Designing a minibinder against a bacterial DUF5615 domain-containing protein

This site on a bacterial DUF5615 domain-containing protein poses two chemical problems at once. A strand edge offers backbone groups that need hydrogen-bond partners, while a neighbouring helix mixes hydrophobic side chains with acidic ones. A 94-residue minibinder has to suit both surfaces in a single pose.

Target sequence: MKFLLDAQLPKKLSLFLNYKGHDSIHTLDLPNKNKSKDSELNSLSIKEQRVLVSKDMDFVESILVSSKPYKLLYINTGNINNSQLEELFVNNLENIIVFFKDNRFVELTSENIILHG

Starting binder: DDDDVDDEDDDEDVQRIIRTIARKLLKSRIIVLGMNKKRSIRRHFRLLKVWIRMLARKALAGLDYLSDEKKERYGRYIARRLKKIVLPVLRKRQ

The two are predicted to dock like this:
């Protein structure tokens, strides 16, 4: 599966995805790095069919209103540290991948996975 | 004598926004990761109420015929209607 991670997410998550055999790029690897605009990330997600992974509510608005990006994994975990986020993501990755077979929009919280269709 | 309440209920764009957002939210399914399902579900519904309000505001932003004051009032109305439509159905699924 192909992923695009927003700049606010740890690069370790992108490296972990690549280690597991997925095609993951992190926004900091893009020419504009952390200054990449939301529209650029949406376009890249659509063009390369990458699941966008982001904490930013603007992408939730975009997928519901404008059907962009291609697919969205919304990270809504609140005040957990990067190690806790990494553990949560690693523990749930296989299920999340399966859920993206039938969903374009999936949300991960500290306590739940929400399938938004 | 509150004509604004009647305006909200009769506005076809408002009703379409309610139906569209409700339909999308009703597709959602919650998968609880932890052992305390009741607490996790209650927290989710609390956060969902905040999200409904934000979506209502965003949907109204493009309706230029509405003043900023009406957008705020219509946003509260839409959020109230969405909570009445969506929350009971999602709770029953739990």
């Amino acid at each position: 599966m192909k992923f695009l991670l927003d700049a606010q997410l740890p690069k370790k998550l992108s490296l972990f995805l690549n280690y597991k055999g997925h095609d993951s790029i992190h926004t900091l690897d893009l020419p504009n790095k952390n200054k990449s605009k939301d529209s650029e990330l949406n376009s890249l997600s659509i063009k390369e069919q990458r699941v966008l992974v982001s904490k930013d509510m603007d992408f939730v608005e975009s997928i519901l209103v404008s059907s962009k990006p291609y697919k969205l994994l919304y990270i809504n975990t609140g005040n957990i540290n990067n190690s806790q986020l990494e553990e949560l993501f690693v523990n749930n990755l296989e299920n999340i991948i399966v859920f993206f077979k039938d969903n374009r929009f999936v949300e991960l919280t500290s306590e739940n996975i929400i399938l938004h269709g | 004598d509150d004509d604004d309440v009647d305006d909200e209920d009769d506005d076809e764009d408002v009703q379409r926004i309610i139906r569209t957002i409700a339909r999308k939210l009703l597709k959602s399914r919650i998968i609880v990761l932890g052992m305390n399902k009741k607490r996790s579900i209650r927290r989710h519904f609390r956060l969902l109420k905040v999200w409904i309000r934000m979506l209502a505001r965003k949907a109204l932003a493009g309706l230029d015929y509405l003043s900023d004051e009406k957008k705020e009032r219509y946003g509260r109305y839409i959020a109230r209607r969405l909570k009445k439509i969506v929350l009971p159905v999602l709770r029953k699924r739990q």

All structures and outcomes here are computed rather than measured, with each effect judged by comparing predicted interfaces.

At the start, the binder's strand and the loop before it pair with target Glu111, Ile113 and Leu115. The binder's third helix lies across target Met57, Val60, Glu61 and Leu64. Each mutant is made from the running best, initially this design, and compared with it.

1. What does I31T+S40A do, changing the binder's strand and third helix? Prediction: The modelled interface improves greatly, and this mutant becomes the running best. Binder Ile31 pairs with the backbone of target Ile113, whereas Thr31 pairs with target Leu115. The strand thus slides by two residues, and binder Leu33 takes over the hydrophobic patch of target Phe99, Ile113 and Leu115. Threonine, suited to strands but more polar, may favor this alignment. Binder position 40 only grazes the target either way, though neither replacement is tested alone.

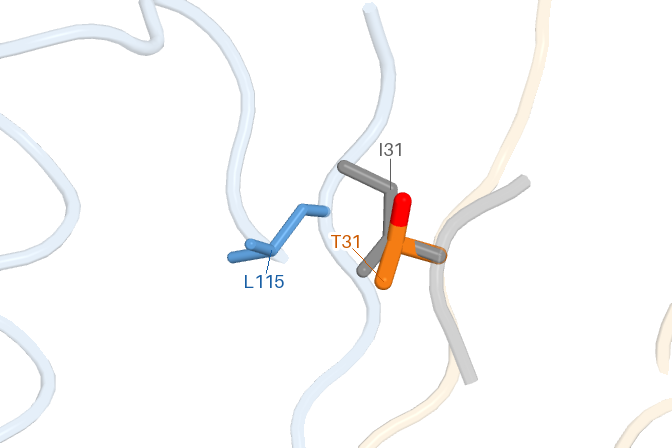
I31T beside target Leu115, with the old binder laid onto the new pose, the old side chain gray, the new one orange and target residues blue. Throughout, dashed lines are the polar contacts of just the one model drawn; the text goes by what most predictions agree on, which may be fewer bonds.

2. How does R39M+K58Y, both in the third helix, fare? Prediction: The modelled interface deteriorates sharply. Binder Arg39 and Lys58 form salt bridges with target Glu111 and Asp58 respectively, and the mutant cannot be placed reliably. Removing two positive charges from opposite acidic residues is a plausible cause.

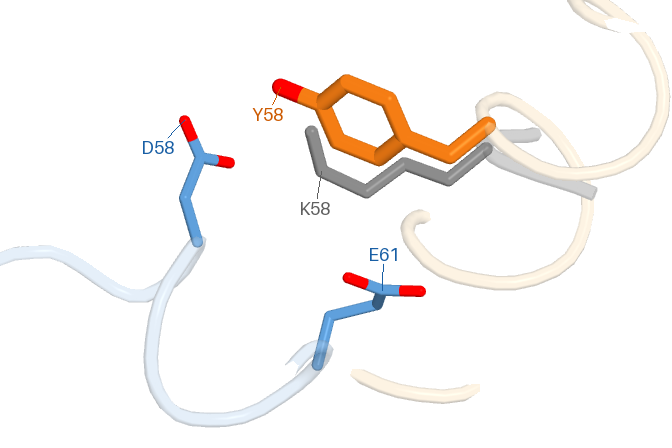
K58Y near target Asp58 and Glu61, with the mutant laid onto the earlier pose.

3. What follows from T31M+M35N, in the strand and the loop after it? Prediction: There is a large deterioration in the modelled interface. Binder Thr31 and Met35 use their backbones to hydrogen-bond with target Leu115 and Asn112, but the mutant has no dependable pose. A long hydrophobic side chain at 31 may unsettle the strand alignment, although the loop replacement could also be responsible.

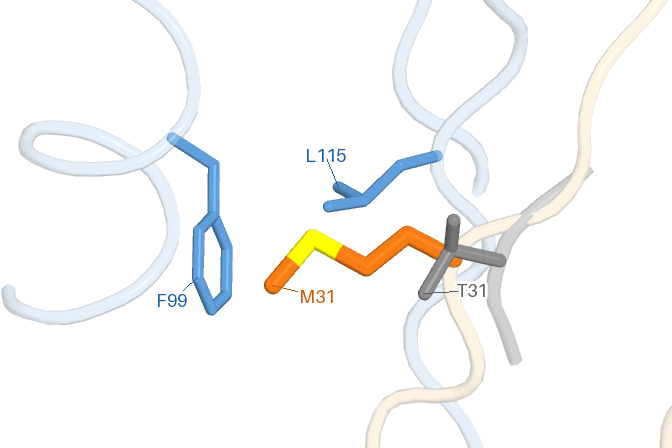
T31M near target Phe99 and Leu115, with the mutant laid onto the earlier pose.

4. What happens with R39Y alone? Prediction: The modelled interface deteriorates greatly. The salt bridge from binder Arg39 to target Glu111 disappears, and tyrosine finds no lasting contact. Binder Arg29 also loses its backbone hydrogen bond to target Gly117. This suggests that a flexible, positive side chain suits the acidic neighbour better than a neutral ring.

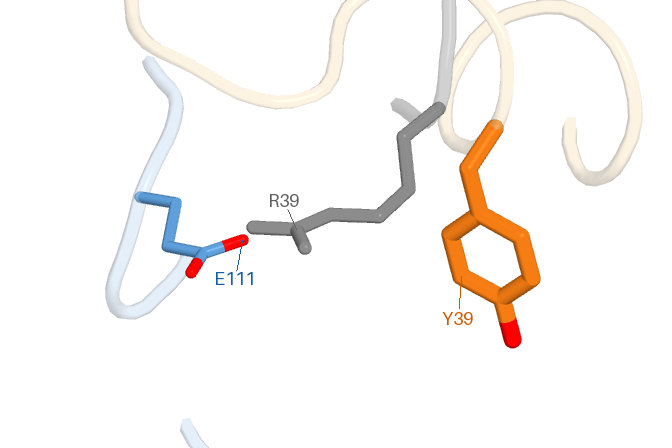
R39Y beside target Glu111.

5. How does the end of the strand respond to L33R+G34H? Prediction: The modelled interface deteriorates severely. Binder Leu33 nestles against target Phe99, Ile113 and Leu115, while Gly34 brushes target Glu111 and Asn112. No trustworthy pose emerges for the mutant. Burying a charge in that hydrophobic patch is probably costly, and replacing glycine may carry its own penalty.

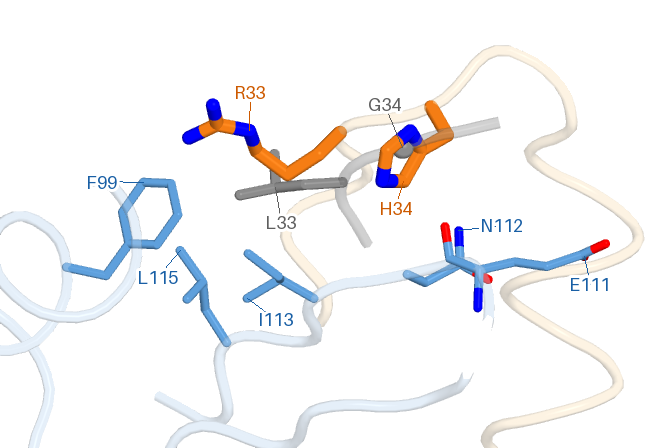
L33R+G34H laid onto the earlier pose, with target Phe99, Glu111, Asn112, Ile113 and Leu115.

6. What about V32G+L33F, also in the strand? Prediction: The modelled interface deteriorates by a wide margin. Binder Val32 rests on target Asn112 and Ile114, whereas glycine scarcely reaches target Ile113. The pose shifts, moving binder Phe33 toward target Leu88 and Asn92 and returning binder Arg29 to its starting partner, target Leu115. A floppier strand carrying a larger side chain may hold its alignment poorly.

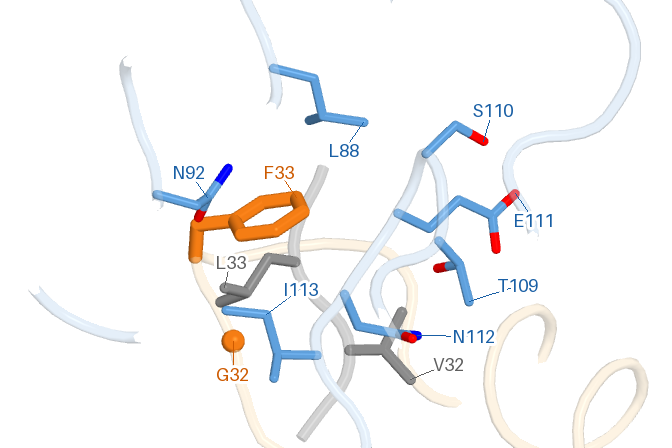
V32G+L33F with target Leu88, Asn92, Thr109, Ser110, Glu111, Asn112 and Ile113, the old binder laid onto the new pose.

7. What is the effect of K49E+L55A in the third helix? Prediction: The modelled interface deteriorates. Binder Leu55 touches target Glu61 and Val65, while alanine keeps neither contact. The pose shifts, and binder Lys24 loses its hydrogen bond to target Val65. Lost packing may matter, but the charge reversal at binder position 49 could act indirectly, despite having no stable target contact.

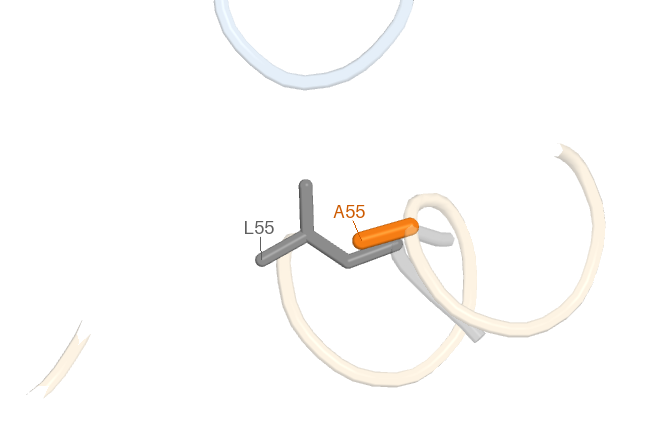
L55A, with the old binder laid onto the new pose and no target residue close enough to draw.

8. Where does L33I, a swap of isomers in the strand, lead? Prediction: The modelled interface improves, and Ile33 joins the running best. Like leucine, it sits against target Phe99, Ile113 and Leu115 and hydrogen-bonds through its backbone to target Asn112 and Ile113. Binder Val32 loses its contact with target Ile114. These contacts do not explain the gain.

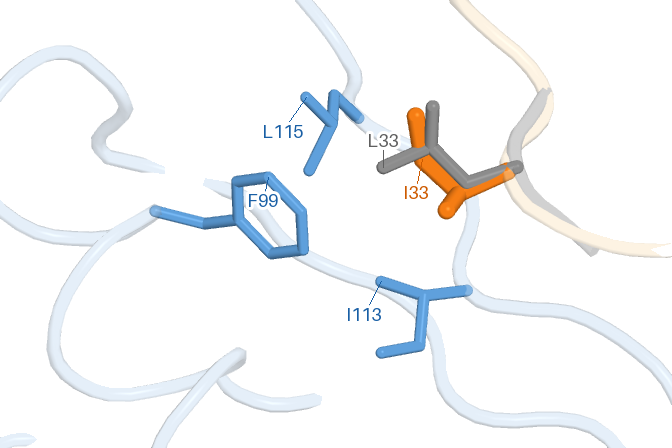
L33I among target Phe99, Ile113 and Leu115.

9. What does L25F+K27I do in the second helix? Prediction: This pair makes the modelled interface deteriorate. Binder Leu25 has no persistent target contact and Lys27 only skims target Gly117; neither replacement engages the target. Elsewhere, binder Leu55 gains packing, but binder Ile33, Trp51 and Lys58 part from target Leu115, Tyr74 and Asp58 respectively. The effect therefore seems indirect.

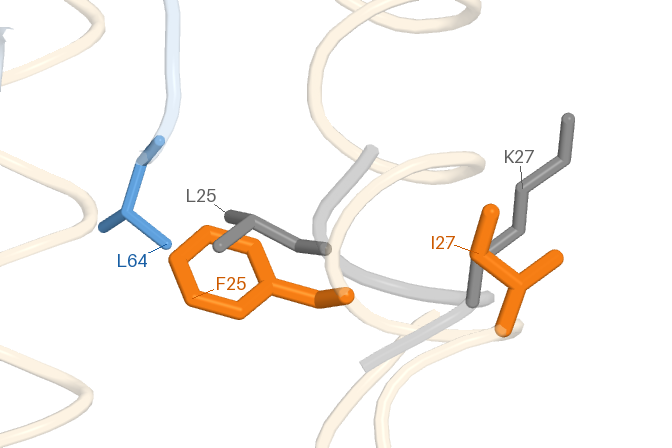
L25F+K27I with target Leu64.

10. How does G34H fare by itself? Prediction: The modelled interface deteriorates greatly. Binder Gly34 makes only glancing contact with target Glu111 and Asn112, yet histidine leaves the pose uncertain. The loop may need glycine's small size or unusual backbone angles. This also means that the outcome of mutant 5 cannot be assigned simply to its arginine.

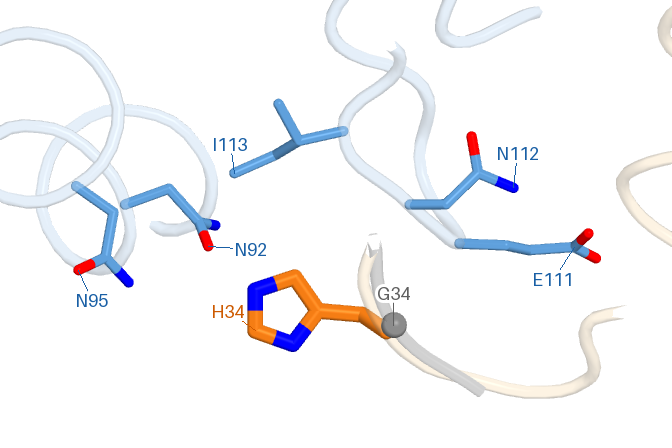
G34H with target Asn92, Asn95, Glu111, Asn112 and Ile113.

11. What comes of T31M+W51M, in the strand and third helix? Prediction: A steep deterioration of the modelled interface follows. Binder Met31 pairs with target Ile113 and leans on target Phe99, restoring the starting alignment. Binder Met51 keeps tryptophan's contacts with target Leu64 and His116 but loses Met57, Val60 and Tyr74. The slide fits the idea that a hydrophobic residue at 31 competes with binder residue 33 for one patch, though both replacements may contribute.

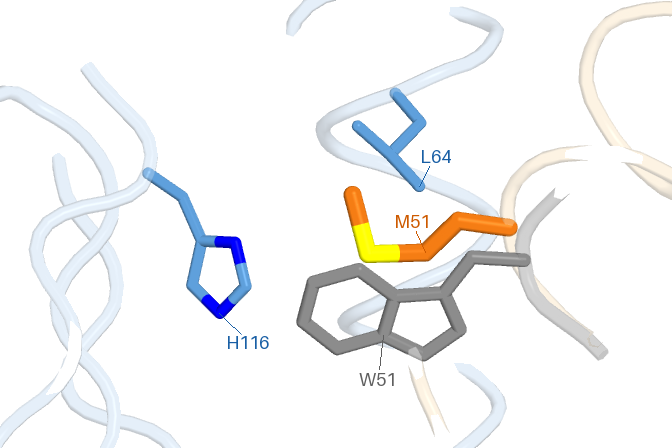
W51M with target Leu64 and His116, the old binder laid onto the new pose.

12. How does K24L+R43S, in the second and third helices, compare? Prediction: The modelled interface deteriorates. Binder Lys24 hydrogen-bonds to the backbone of target Val65; leucine touches target Leu64 and Val65 but cannot make that bond. Binder Ser43 loses arginine's faint contact with target Thr109. Either the missing bond or the reduced positive charge could be responsible.

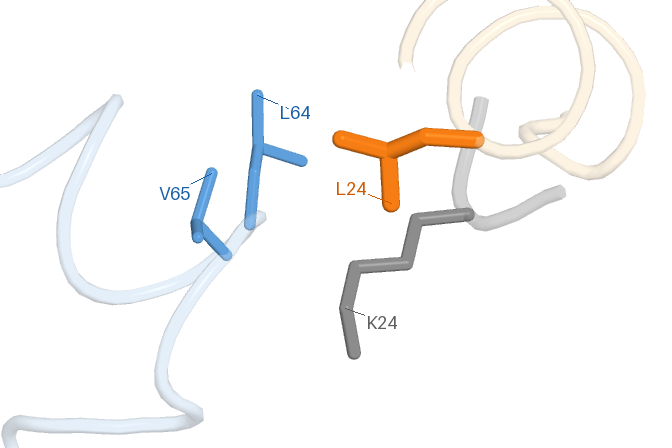
K24L beside target Leu64 and Val65.

13. What happens with K24R+I33F, in the second helix and strand? Prediction: Here the modelled interface deteriorates as well. Binder Arg24 preserves lysine's contacts with target Val65. Binder Phe33 keeps the backbone hydrogen bonds and touches target Phe99 and Leu115, but no longer packs against target Ile113. The ring may fit this patch less well, although its effect is not isolated.

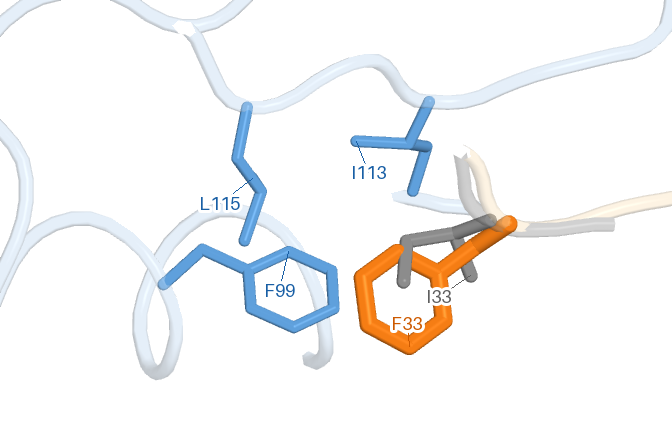
I33F among target Phe99, Ile113 and Leu115.

14. What does W51V+L55A do in the third helix? Prediction: The modelled interface improves, and both replacements enter the running best. Binder Trp51 spans target Met57, Val60, Leu64, Tyr74 and His116, whereas valine touches target Glu61 and Leu64. Binder Ala55 retains contact with target Glu61. Binder Leu47 now reaches target Met57, Leu25 reaches target Leu64, and Asn36 hydrogen-bonds to target Glu111, although the salt bridge to target Asp58 is lost. Smaller side chains may let the helices settle together. L55A also appears in mutant 7, so its value may depend on its neighbours.

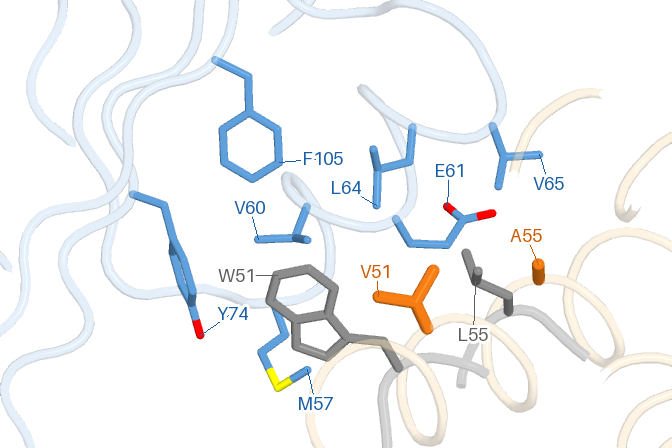
W51V+L55A with target Met57, Val60, Glu61, Leu64, Val65, Tyr74 and Phe105.

15. What results from I33L+R39K, in the strand and third helix? Prediction: The modelled interface is essentially unchanged, and the running best stays. Binder Leu33 reproduces isoleucine's contacts. Binder Lys39 only grazes target Glu111 where arginine forms a salt bridge, while binder Arg43 gains hydrogen bonds to target Asn76. The retained charge or the new bonds may make up for the bridge.

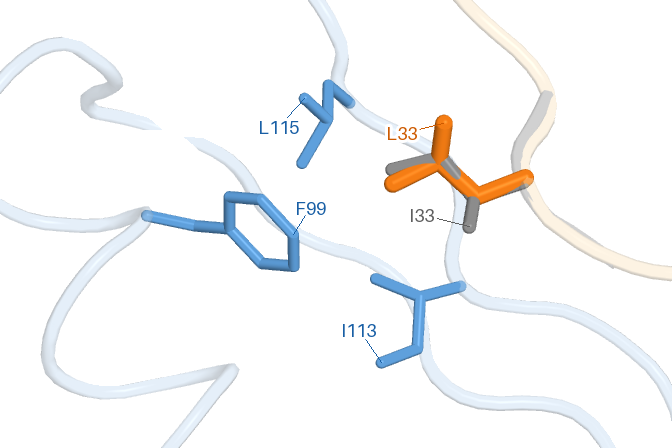
I33L among target Phe99, Ile113 and Leu115.

16. And how does I33L fare alone? Prediction: The modelled interface holds steady, so the running best keeps Ile33. Leucine meets the same target patch, and binder Val32 regains contact with target Ile114. Isoleucine's advantage in mutant 8 thus seems to depend on the rest of the design.

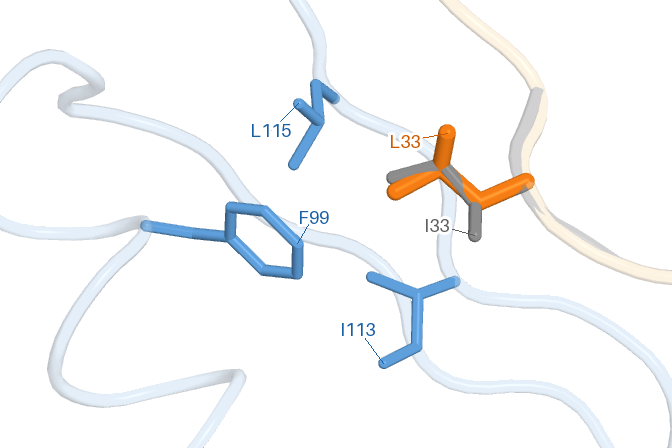
I33L beside target Phe99, Ile113 and Leu115.

The best design overall is mutant 14, carrying I31T+L33I+S40A+W51V+L55A. Its modelled interface is greatly improved over the start and is predicted with confidence.

Final binder: DDDDVDDEDDDEDVQRIIRTIARKLLKSRITVIGMNKKRAIRRHFRLLKVVIRMAARKALAGLDYLSDEKKERYGRYIARRLKKIVLPVLRKRQ

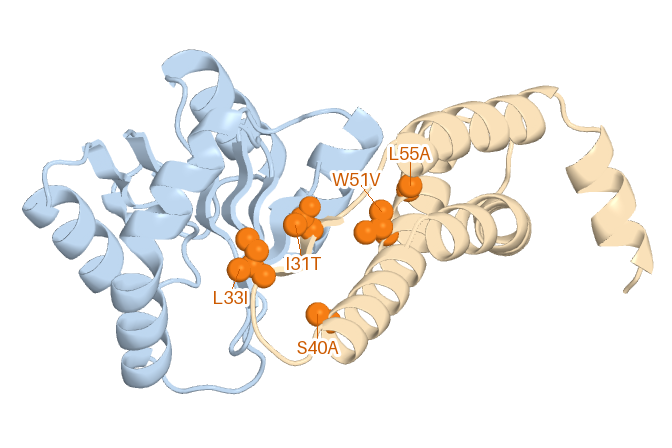
The whole final complex, with the target pale blue, the binder pale orange and side chains that differ from the start as orange spheres.

The predictions favor a binder strand aligned so that Thr31 pairs with target Leu115 and residue 33 with target Ile113. Binder position 33 suits isoleucine or leucine, covering target Phe99, Ile113 and Leu115, with valine before it and glycine after it. Binder position 39 suits arginine or lysine opposite target Glu111.

On the target's helix, the predictions favor compact binder Val51 and Ala55 together, with Leu47, Val50 and Met54 covering target Met57. Binder Ile21, Lys24 and Leu25 meet the target's Leu64 and Val65 patch, and binder Lys58 forms a salt bridge with target Glu61.

The clearest binder replacements to avoid are histidine at 34 and tyrosine at 39. Methionine at 31, glycine at 32, arginine or phenylalanine at 33, the L25F+K27I pair, and loss of the positive charge at 24 or 58 also look unfavorable, though that evidence comes only from paired replacements.